User: The target is the DNA-binding transcriptional activator KdpE from Rhodobacterales.

Target sequence: MQALLLEDDESTRTLYGECITGAGHKVIECDTLESAYAALRTHRIDVLVLDLVIGDTNCLSLAQFAGYAAPDAEIILVTGSGRFAQGEVLSEYPGINWMLRKPIAIGDLEALIEHADRRSSKLN

Starting minibinder: MSPEDRRKAEELGRELERMGEAGATLREFVAVLDAAMDRIAMPRSVVRAHFHQVPRIFYARKDAQ

Predicted starting complex, target first:
Amino acid sequence: MQALLLEDDESTRTLYGECITGAGHKVIECDTLESAYAALRTHRIDVLVLDLVIGDTNCLSLAQFAGYAAPDAEIILVTGSGRFAQGEVLSEYPGINWMLRKPIAIGDLEALIEHADRRSSKLN
Amino acid sequence: MSPEDRRKAEELGRELERMGEAGATLREFVAVLDAAMDRIAMPRSVVRAHFHQVPRIFYARKDAQ
């Protein structure tokens, strides 16, 4: 699989990227919404790992765009405390497939990446 | 959706709730959903709706601990 990872904190982005590459997948790492939009337009993306809050804005419009640009991709939203803490985002944004609440256990991210890989292989 | 597909979907939902009560890990939830998808007699939209229940169940249980 090829993953799109959107996370603006460098240490966190490296940790998540190593989880994805350690599972044997390619990753395109982005630290801005602009670079993530560009990656969706120019690369085949099978799974997205999106931090909800990027700078002073959020990734929800990007997640909706990914529903158009990569309709078969799994979308994993990573969120901190607050509005979506119990997964309410999944009702409001049905194109988002999964949610993880920060601080995440890396084993939970691994489990979702393994799931996305299984779904990608069966769809092909 | 057939009555049997609806019954299977309802049974899956109840299984996820029981797993939450038992303190299942996210990996265990994912395994149940993957197995359900492998046996698919249900539309993809129905399976996806069950995926959307898991964060509520999983994090509600963690918050109670």

Model: All structures and binding effects described here are computational predictions, not measurements.

User: What happens with R27N and D38Q, both in the binder's second helix?

Model: The pair is predicted to strongly destabilize the complex. In the starting baseline, R27 forms salt bridges with the target's E110 and E114, hydrogen bonds to the backbone of G107 and rests against A111. The binder's D38 pairs with target K122. Neutral amides cannot supply these charge pairs, which may explain why the variant has no reliable modelled pose.

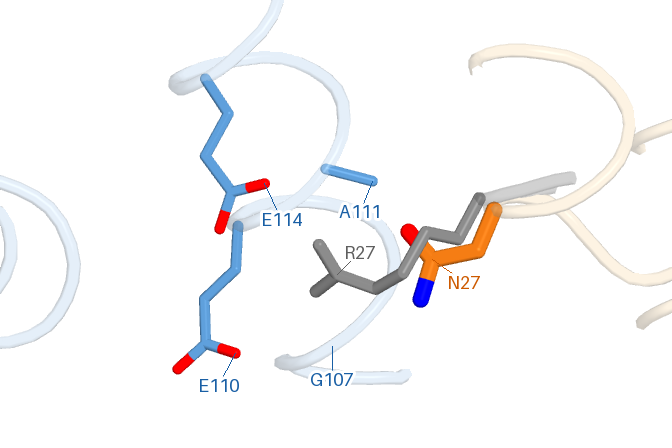
R27N, overlaid on the baseline pose near target G107, E110, A111 and E114, with the old side chain gray, the new one orange and target residues blue. Each close-up shows one of several predicted models, with close polar atoms joined by dashes; the text goes by what most predictions agree on, which may be fewer bonds.

User: And R27Y with D38M?

Model: Predicted binding is reduced, so the starting design remains the baseline. Tyrosine and methionine offer more nonpolar surface, but the same two charges disappear, and again the binder cannot be placed with confidence. Either change could be responsible.

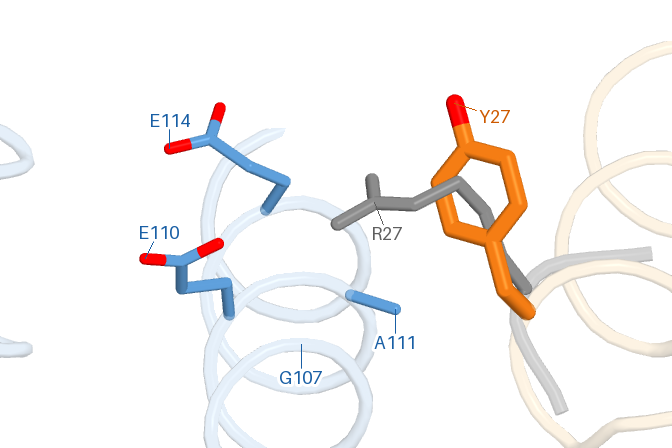
R27Y beside target G107, E110, A111 and E114.

User: What about D34E in the second helix with F51Y in the third?

Model: This variant is predicted to stabilize the complex and becomes the baseline. E34 keeps the aspartate's hydrogen bond to target H115 and salt bridge with R118. Y51 retains the ring's packing against target W98 and H115, reaches N97, and adds hydrogen bonds to H115 and R119. The binder's R48 also meets target P94. The new hydroxyl is a plausible contributor, though this variant does not separate the two changes.

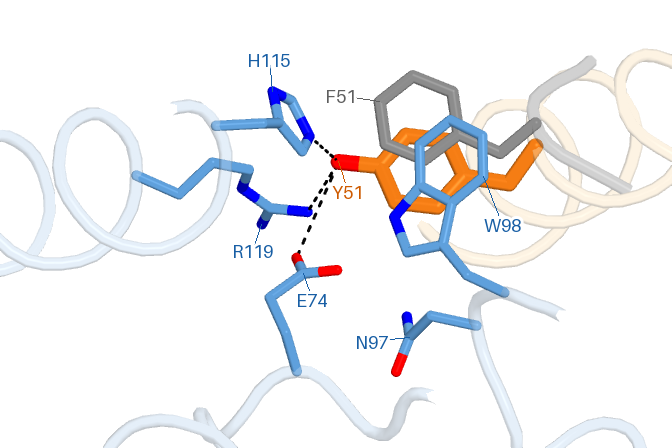
F51Y among target E74, N97, W98, H115 and R119.

User: How do L26H and D38Q fare in the second helix?

Model: They are predicted to be highly deleterious. L26 normally lies against the target's D108 and L112. Histidine puts a polar ring there, while glutamine removes the charge facing target K122. Both losses could matter, but there is no dependable pose in which to examine them.

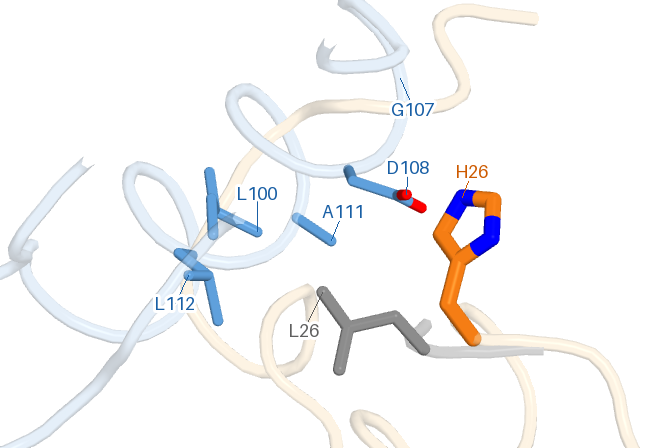
L26H, overlaid on the baseline pose near target L100, G107, D108, A111 and L112.

User: What does P55S do in the third helix?

Model: Predicted binding is improved, and S55 is carried forward. Proline touches the target's L90, whereas serine hydrogen bonds to the backbone of M99, in a target strand. That bond may account for the gain, and removing a proline may also relax the helix. Elsewhere, binder R44 gains a salt bridge with target D72, while binder V30 and R48 lose their packing against target W98 and P94, respectively.

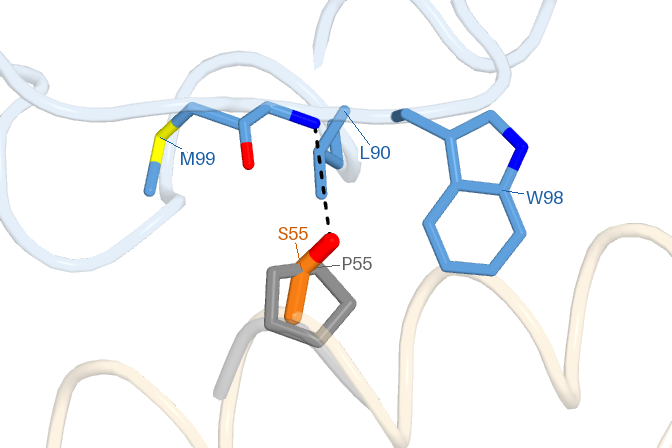
P55S next to target L90, W98 and M99.

User: Staying in that helix, what about R44Y and V54L?

Model: Together they are predicted to destabilize the complex. Y44 trades the salt bridge with target D72 for a hydrogen bond to N97 and contact with R119. L54 sits against target W98, as valine does, but binder L33 and M37 lose their contacts with target W98 and R119. The missing charge pair or a shift caused by added bulk could explain the result.

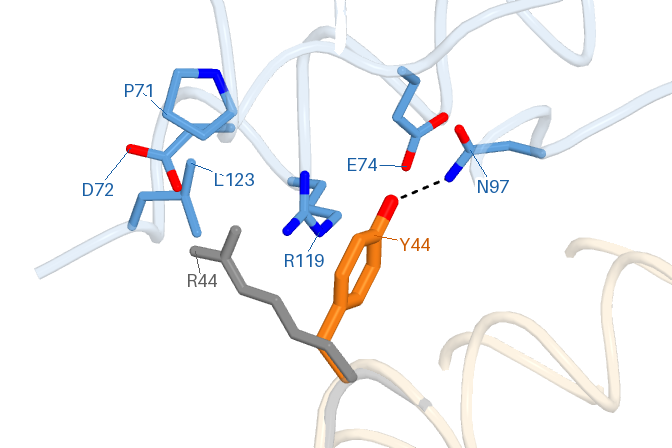
R44Y with target P71, D72, E74, N97 and R119.

User: What about L26K with Y59H, toward the end of the third helix?

Model: Predicted binding is sharply reduced, and no trustworthy pose emerges. Lysine introduces a charge where leucine meets target D108 and L112. Histidine replaces a tyrosine that lies along target M99, L100 and R101 and bonds to the R101 backbone. As with L26H, losing a nonpolar side chain is a possible cause, but the second change prevents a firm assignment.

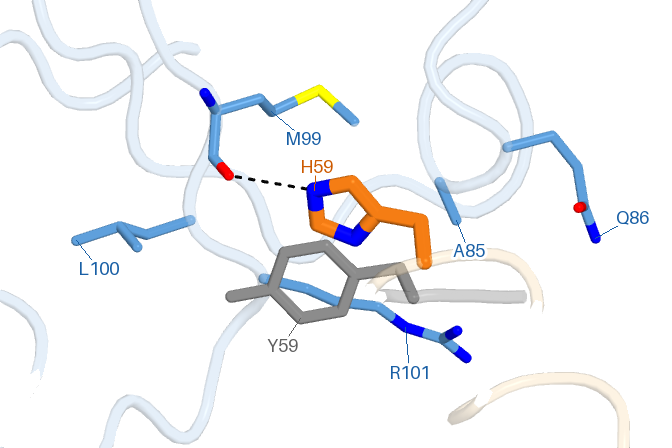
Y59H near target Q86, M99, L100 and R101.

User: What does R27M do alone?

Model: It is predicted to be deleterious. In this baseline, arginine pairs with target E110, bonds to the G107 backbone and contacts A111. Methionine only grazes A111. A long, flexible side chain therefore seems insufficient to replace arginine's polar interactions with this target helix.

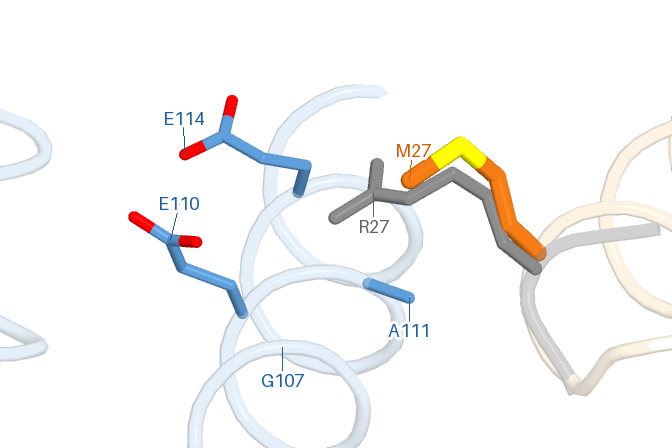
R27M facing target G107, E110, A111 and E114.

User: And Y51F, which restores the starting residue?

Model: The reversal is predicted to greatly destabilize the complex. Y51 now hydrogen bonds to target E74 and H115 and nestles against both, as well as N97 and W98. Phenylalanine keeps only W98. Binder S55 also loses its bond to target M99, although binder V30 regains contact with W98. Since only a hydroxyl is removed, that group appears important for seating the ring.

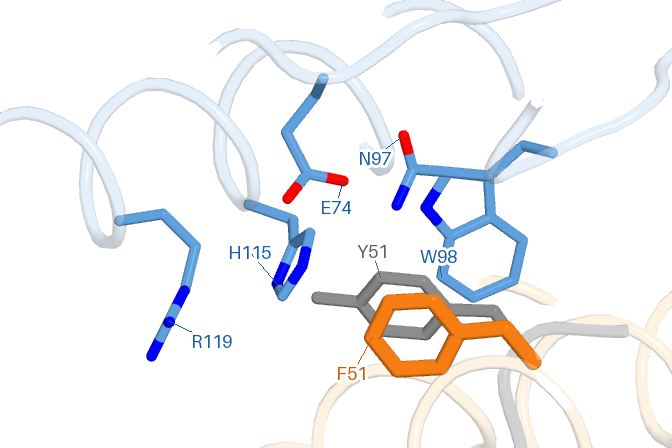
Y51F among target E74, N97, W98, H115 and R119.

User: How about E34K with V47A?

Model: Predicted binding is greatly reduced. Glutamate's hydrogen bond to target H115 and salt bridge with R118 give way to a positive lysine close to that positive arginine. Binder position 47, in the third helix, has no consistent target contact before or after. Repulsion is the likelier explanation, though V47A is not tested alone.

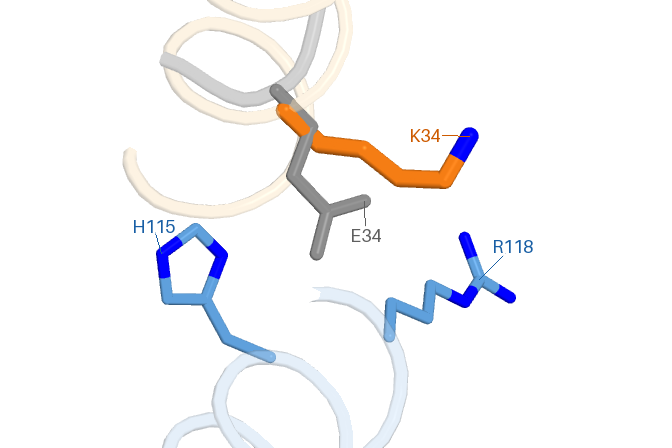
E34K beside target H115 and R118.

User: What follows from R27I and V47R?

Model: The combination is predicted to be deleterious. Isoleucine merely brushes target G107 and A111, losing the salt bridge with E110. R47 gains one with target E74 but also approaches the like-charged R119. Binder R48 and F58 lose contacts with target P94 and D108, respectively. The new charge pair apparently cannot offset these costs.

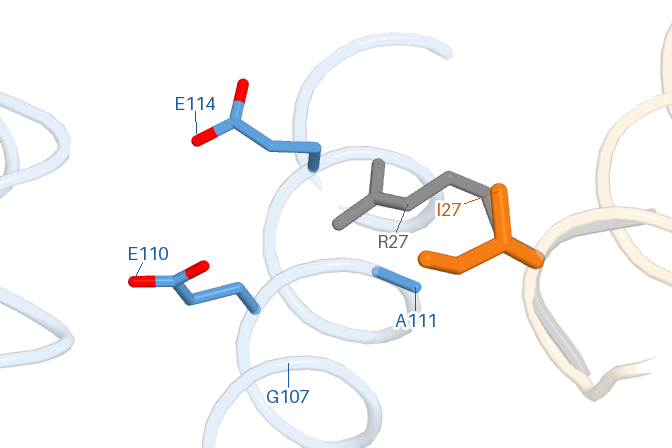
R27I near target G107, E110, A111 and E114.

User: And L26P with Y51G?

Model: This pair is predicted to severely destabilize the complex, leaving the binder's placement uncertain. Proline may distort the second helix where it meets target D108 and L112. Glycine removes the whole side chain that engages target E74, N97, W98 and H115. Both helix stability and direct contact could suffer.

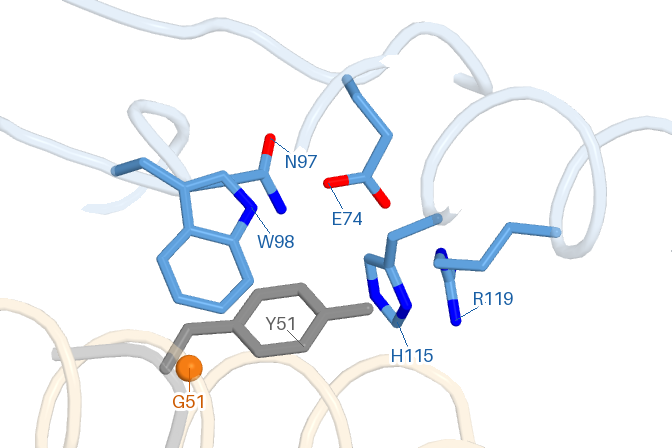
Y51G with target E74, N97, W98, H115 and R119.

User: What is the effect of L33Y, in the second helix?

Model: Predicted binding is much reduced. Leucine leans on the target's W98, while tyrosine loses that contact and scarcely reaches H115. The larger, more polar side chain may fit poorly here, but the contacts alone do not explain so large an effect.

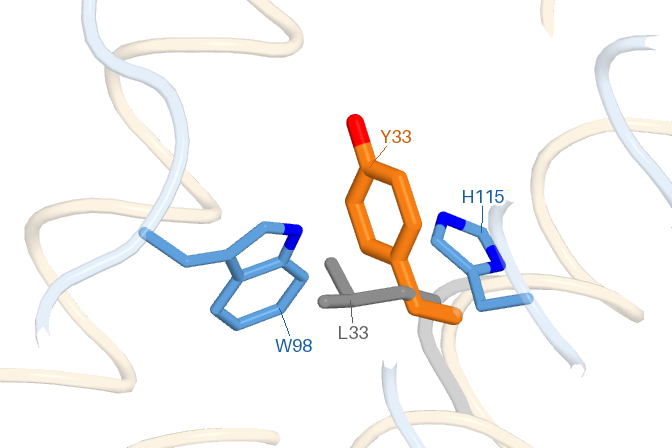
L33Y beside target W98 and H115.

User: What about Y59N?

Model: It is predicted to be beneficial and joins the baseline. Asparagine keeps tyrosine's contacts with target L100 and R101, including the bond to the R101 backbone. It exchanges packing on target M99 for a hydrogen bond to its backbone, and adds another to Q86. A compact amide seems well suited to this exposed strand edge. Binder H52, F58 and K62 also gain contacts with target Q86, L100 and R101, respectively, while binder L33 slips away from target W98.

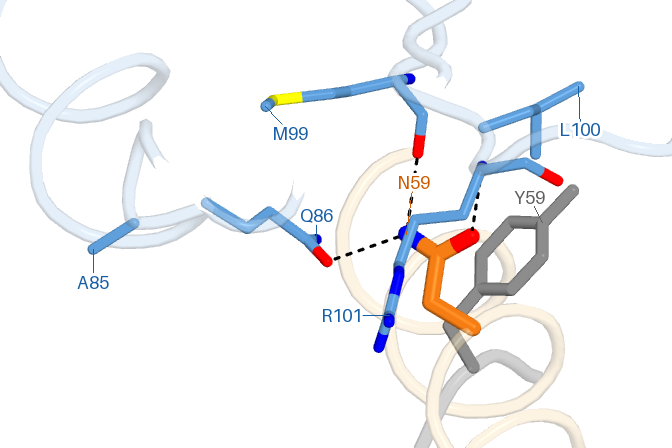
Y59N alongside target Q86, M99, L100 and R101.

User: How do R27F and E34W compare with that?

Model: Predicted binding is essentially unchanged, and neither change is kept. F27 retains contact with target A111 but loses the salt bridges to E110 and E114. W34 gives up glutamate's polar bonds and spreads across target H115, R118, R119 and K122. Binder V30 gains contact with target W98, and the backbone of binder N59 bonds to target R101. Broader packing may compensate for the lost charge pairs.

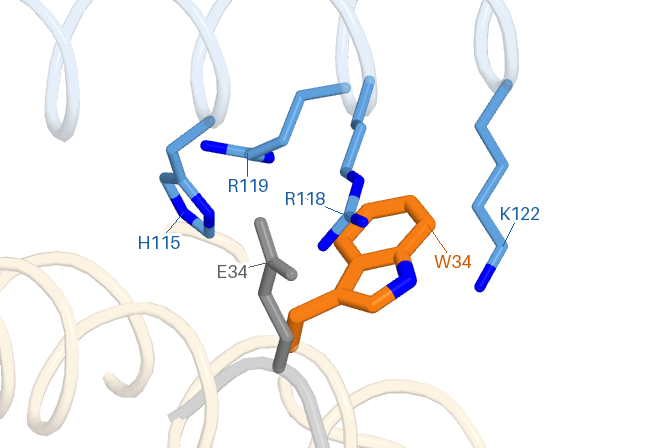
E34W with target H115, R118, R119 and K122.

User: What about L33I with N59A?

Model: These are predicted to stabilize the complex, and both enter the baseline. Binder residue 33 hardly touches target W98 in either form. A59 loses the amide's hydrogen bonds but rests against target Q86 and bonds to R101 through its own backbone. Binder S55 gains packing on target M99, and binder R56 and D63 hydrogen bond to target S91 and Q86, while the recently added H52 and F58 contacts disappear. A smaller residue 59 may let the third helix settle differently, but the credit belongs to the pair.

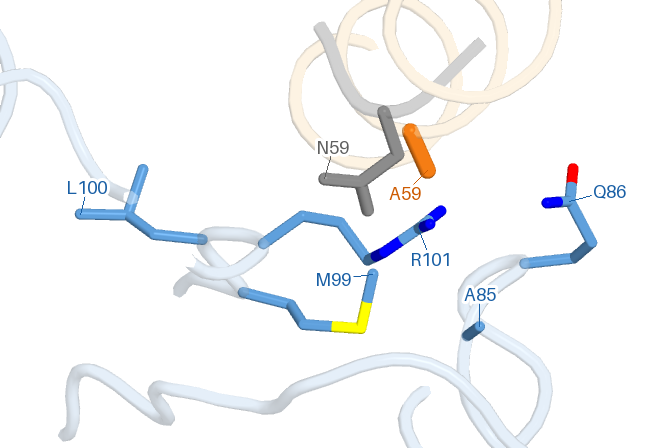
N59A near target Q86, M99, L100 and R101.

User: And L26W with K62D, near the binder's C-terminus?

Model: The variant is predicted to be strongly deleterious. Tryptophan keeps leucine's contacts with target D108 and L112 and adds W98 and L100. D62 still touches target R101 but loses lysine's hydrogen bond to the P103 backbone. Crowding by the large ring or loss of that bond may outweigh the extra contact.

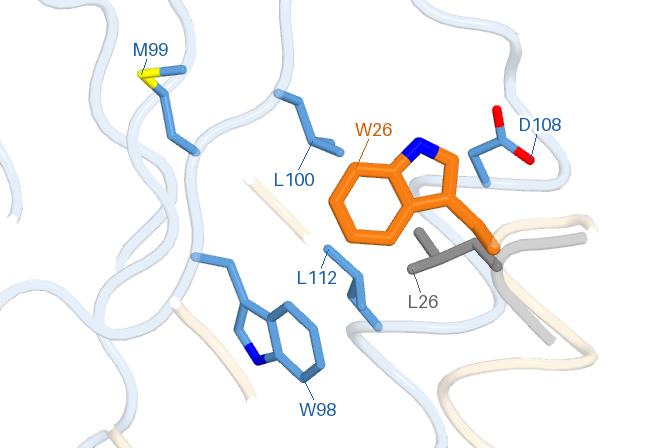
L26W among target W98, M99, L100, D108 and L112.

User: What does K62R do?

Model: It is predicted to be neutral, so the baseline keeps lysine. Arginine preserves the contacts with target R101 and P103 and adds a hydrogen bond to the R101 backbone. Meanwhile, binder A59 loses its own bond to R101, so the two effects may cancel.

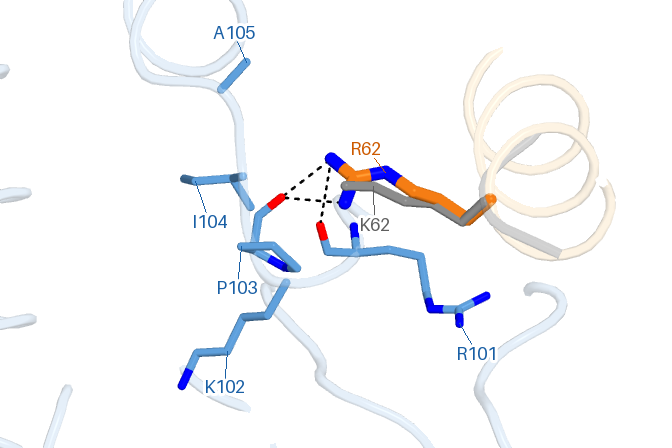
K62R beside target R101, K102, P103, I104 and A105.

User: And Y51W?

Model: Predicted binding is strongly reduced. Tryptophan still meets target N97, W98 and H115 and reaches R119, but the hydrogen bonds to E74 and H115 vanish. Target R119 also loses contact with binder M37 and lies near the like-charged binder R44. Together with Y51F, this suggests that an aromatic ring alone is not enough here.

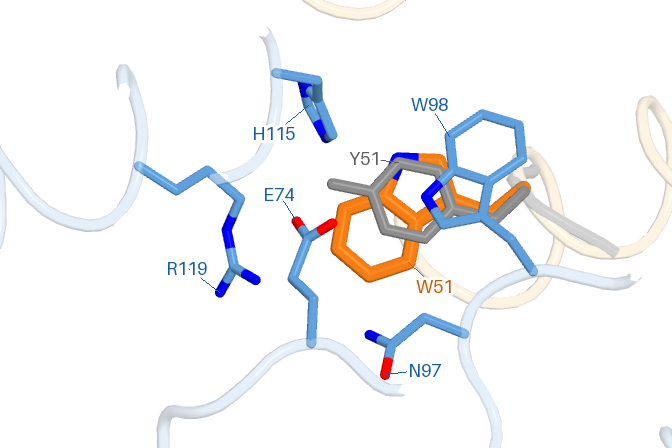
Y51W among target E74, N97, W98, H115 and R119.

User: Which design is best overall, and what does this target want from a binder?

Model: The best carries L33I, D34E, F51Y, P55S and Y59A relative to the start. Its predicted binding is greatly improved, and its interface is modelled with confidence.

Final sequence: MSPEDRRKAEELGRELERMGEAGATLREFVAVIEAAMDRIAMPRSVVRAHYHQVSRIFAARKDAQ

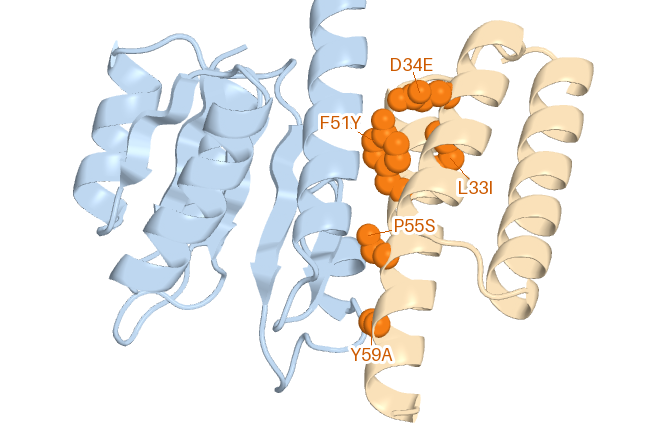
The whole final complex, with the target pale blue, the binder pale orange and side chains that differ from the start as orange spheres.

In the binder's third helix, the predictions favor tyrosine at 51, with its ring against target W98 and its hydroxyl reaching E74 and H115. They favor compact residues along the target's strand: serine at 55 to bond to the M99 backbone, and asparagine at 59 or, together with I33, alanine. Lysine and arginine serve about equally at 62.

In the second helix, they favor leucine at 26 against target L112, although every replacement comes with another change. Binder R27, E34 and D38 complement the charges of target E110 and E114, R118, and K122, respectively. The aromatic pair F27 and W34 is a comparable alternative at the first two positions.

The predictions argue against losing the hydroxyl at 51, placing tyrosine at 33, removing the charge at 27 without compensation and, probably, putting a positive residue at 34 beside the target's R118.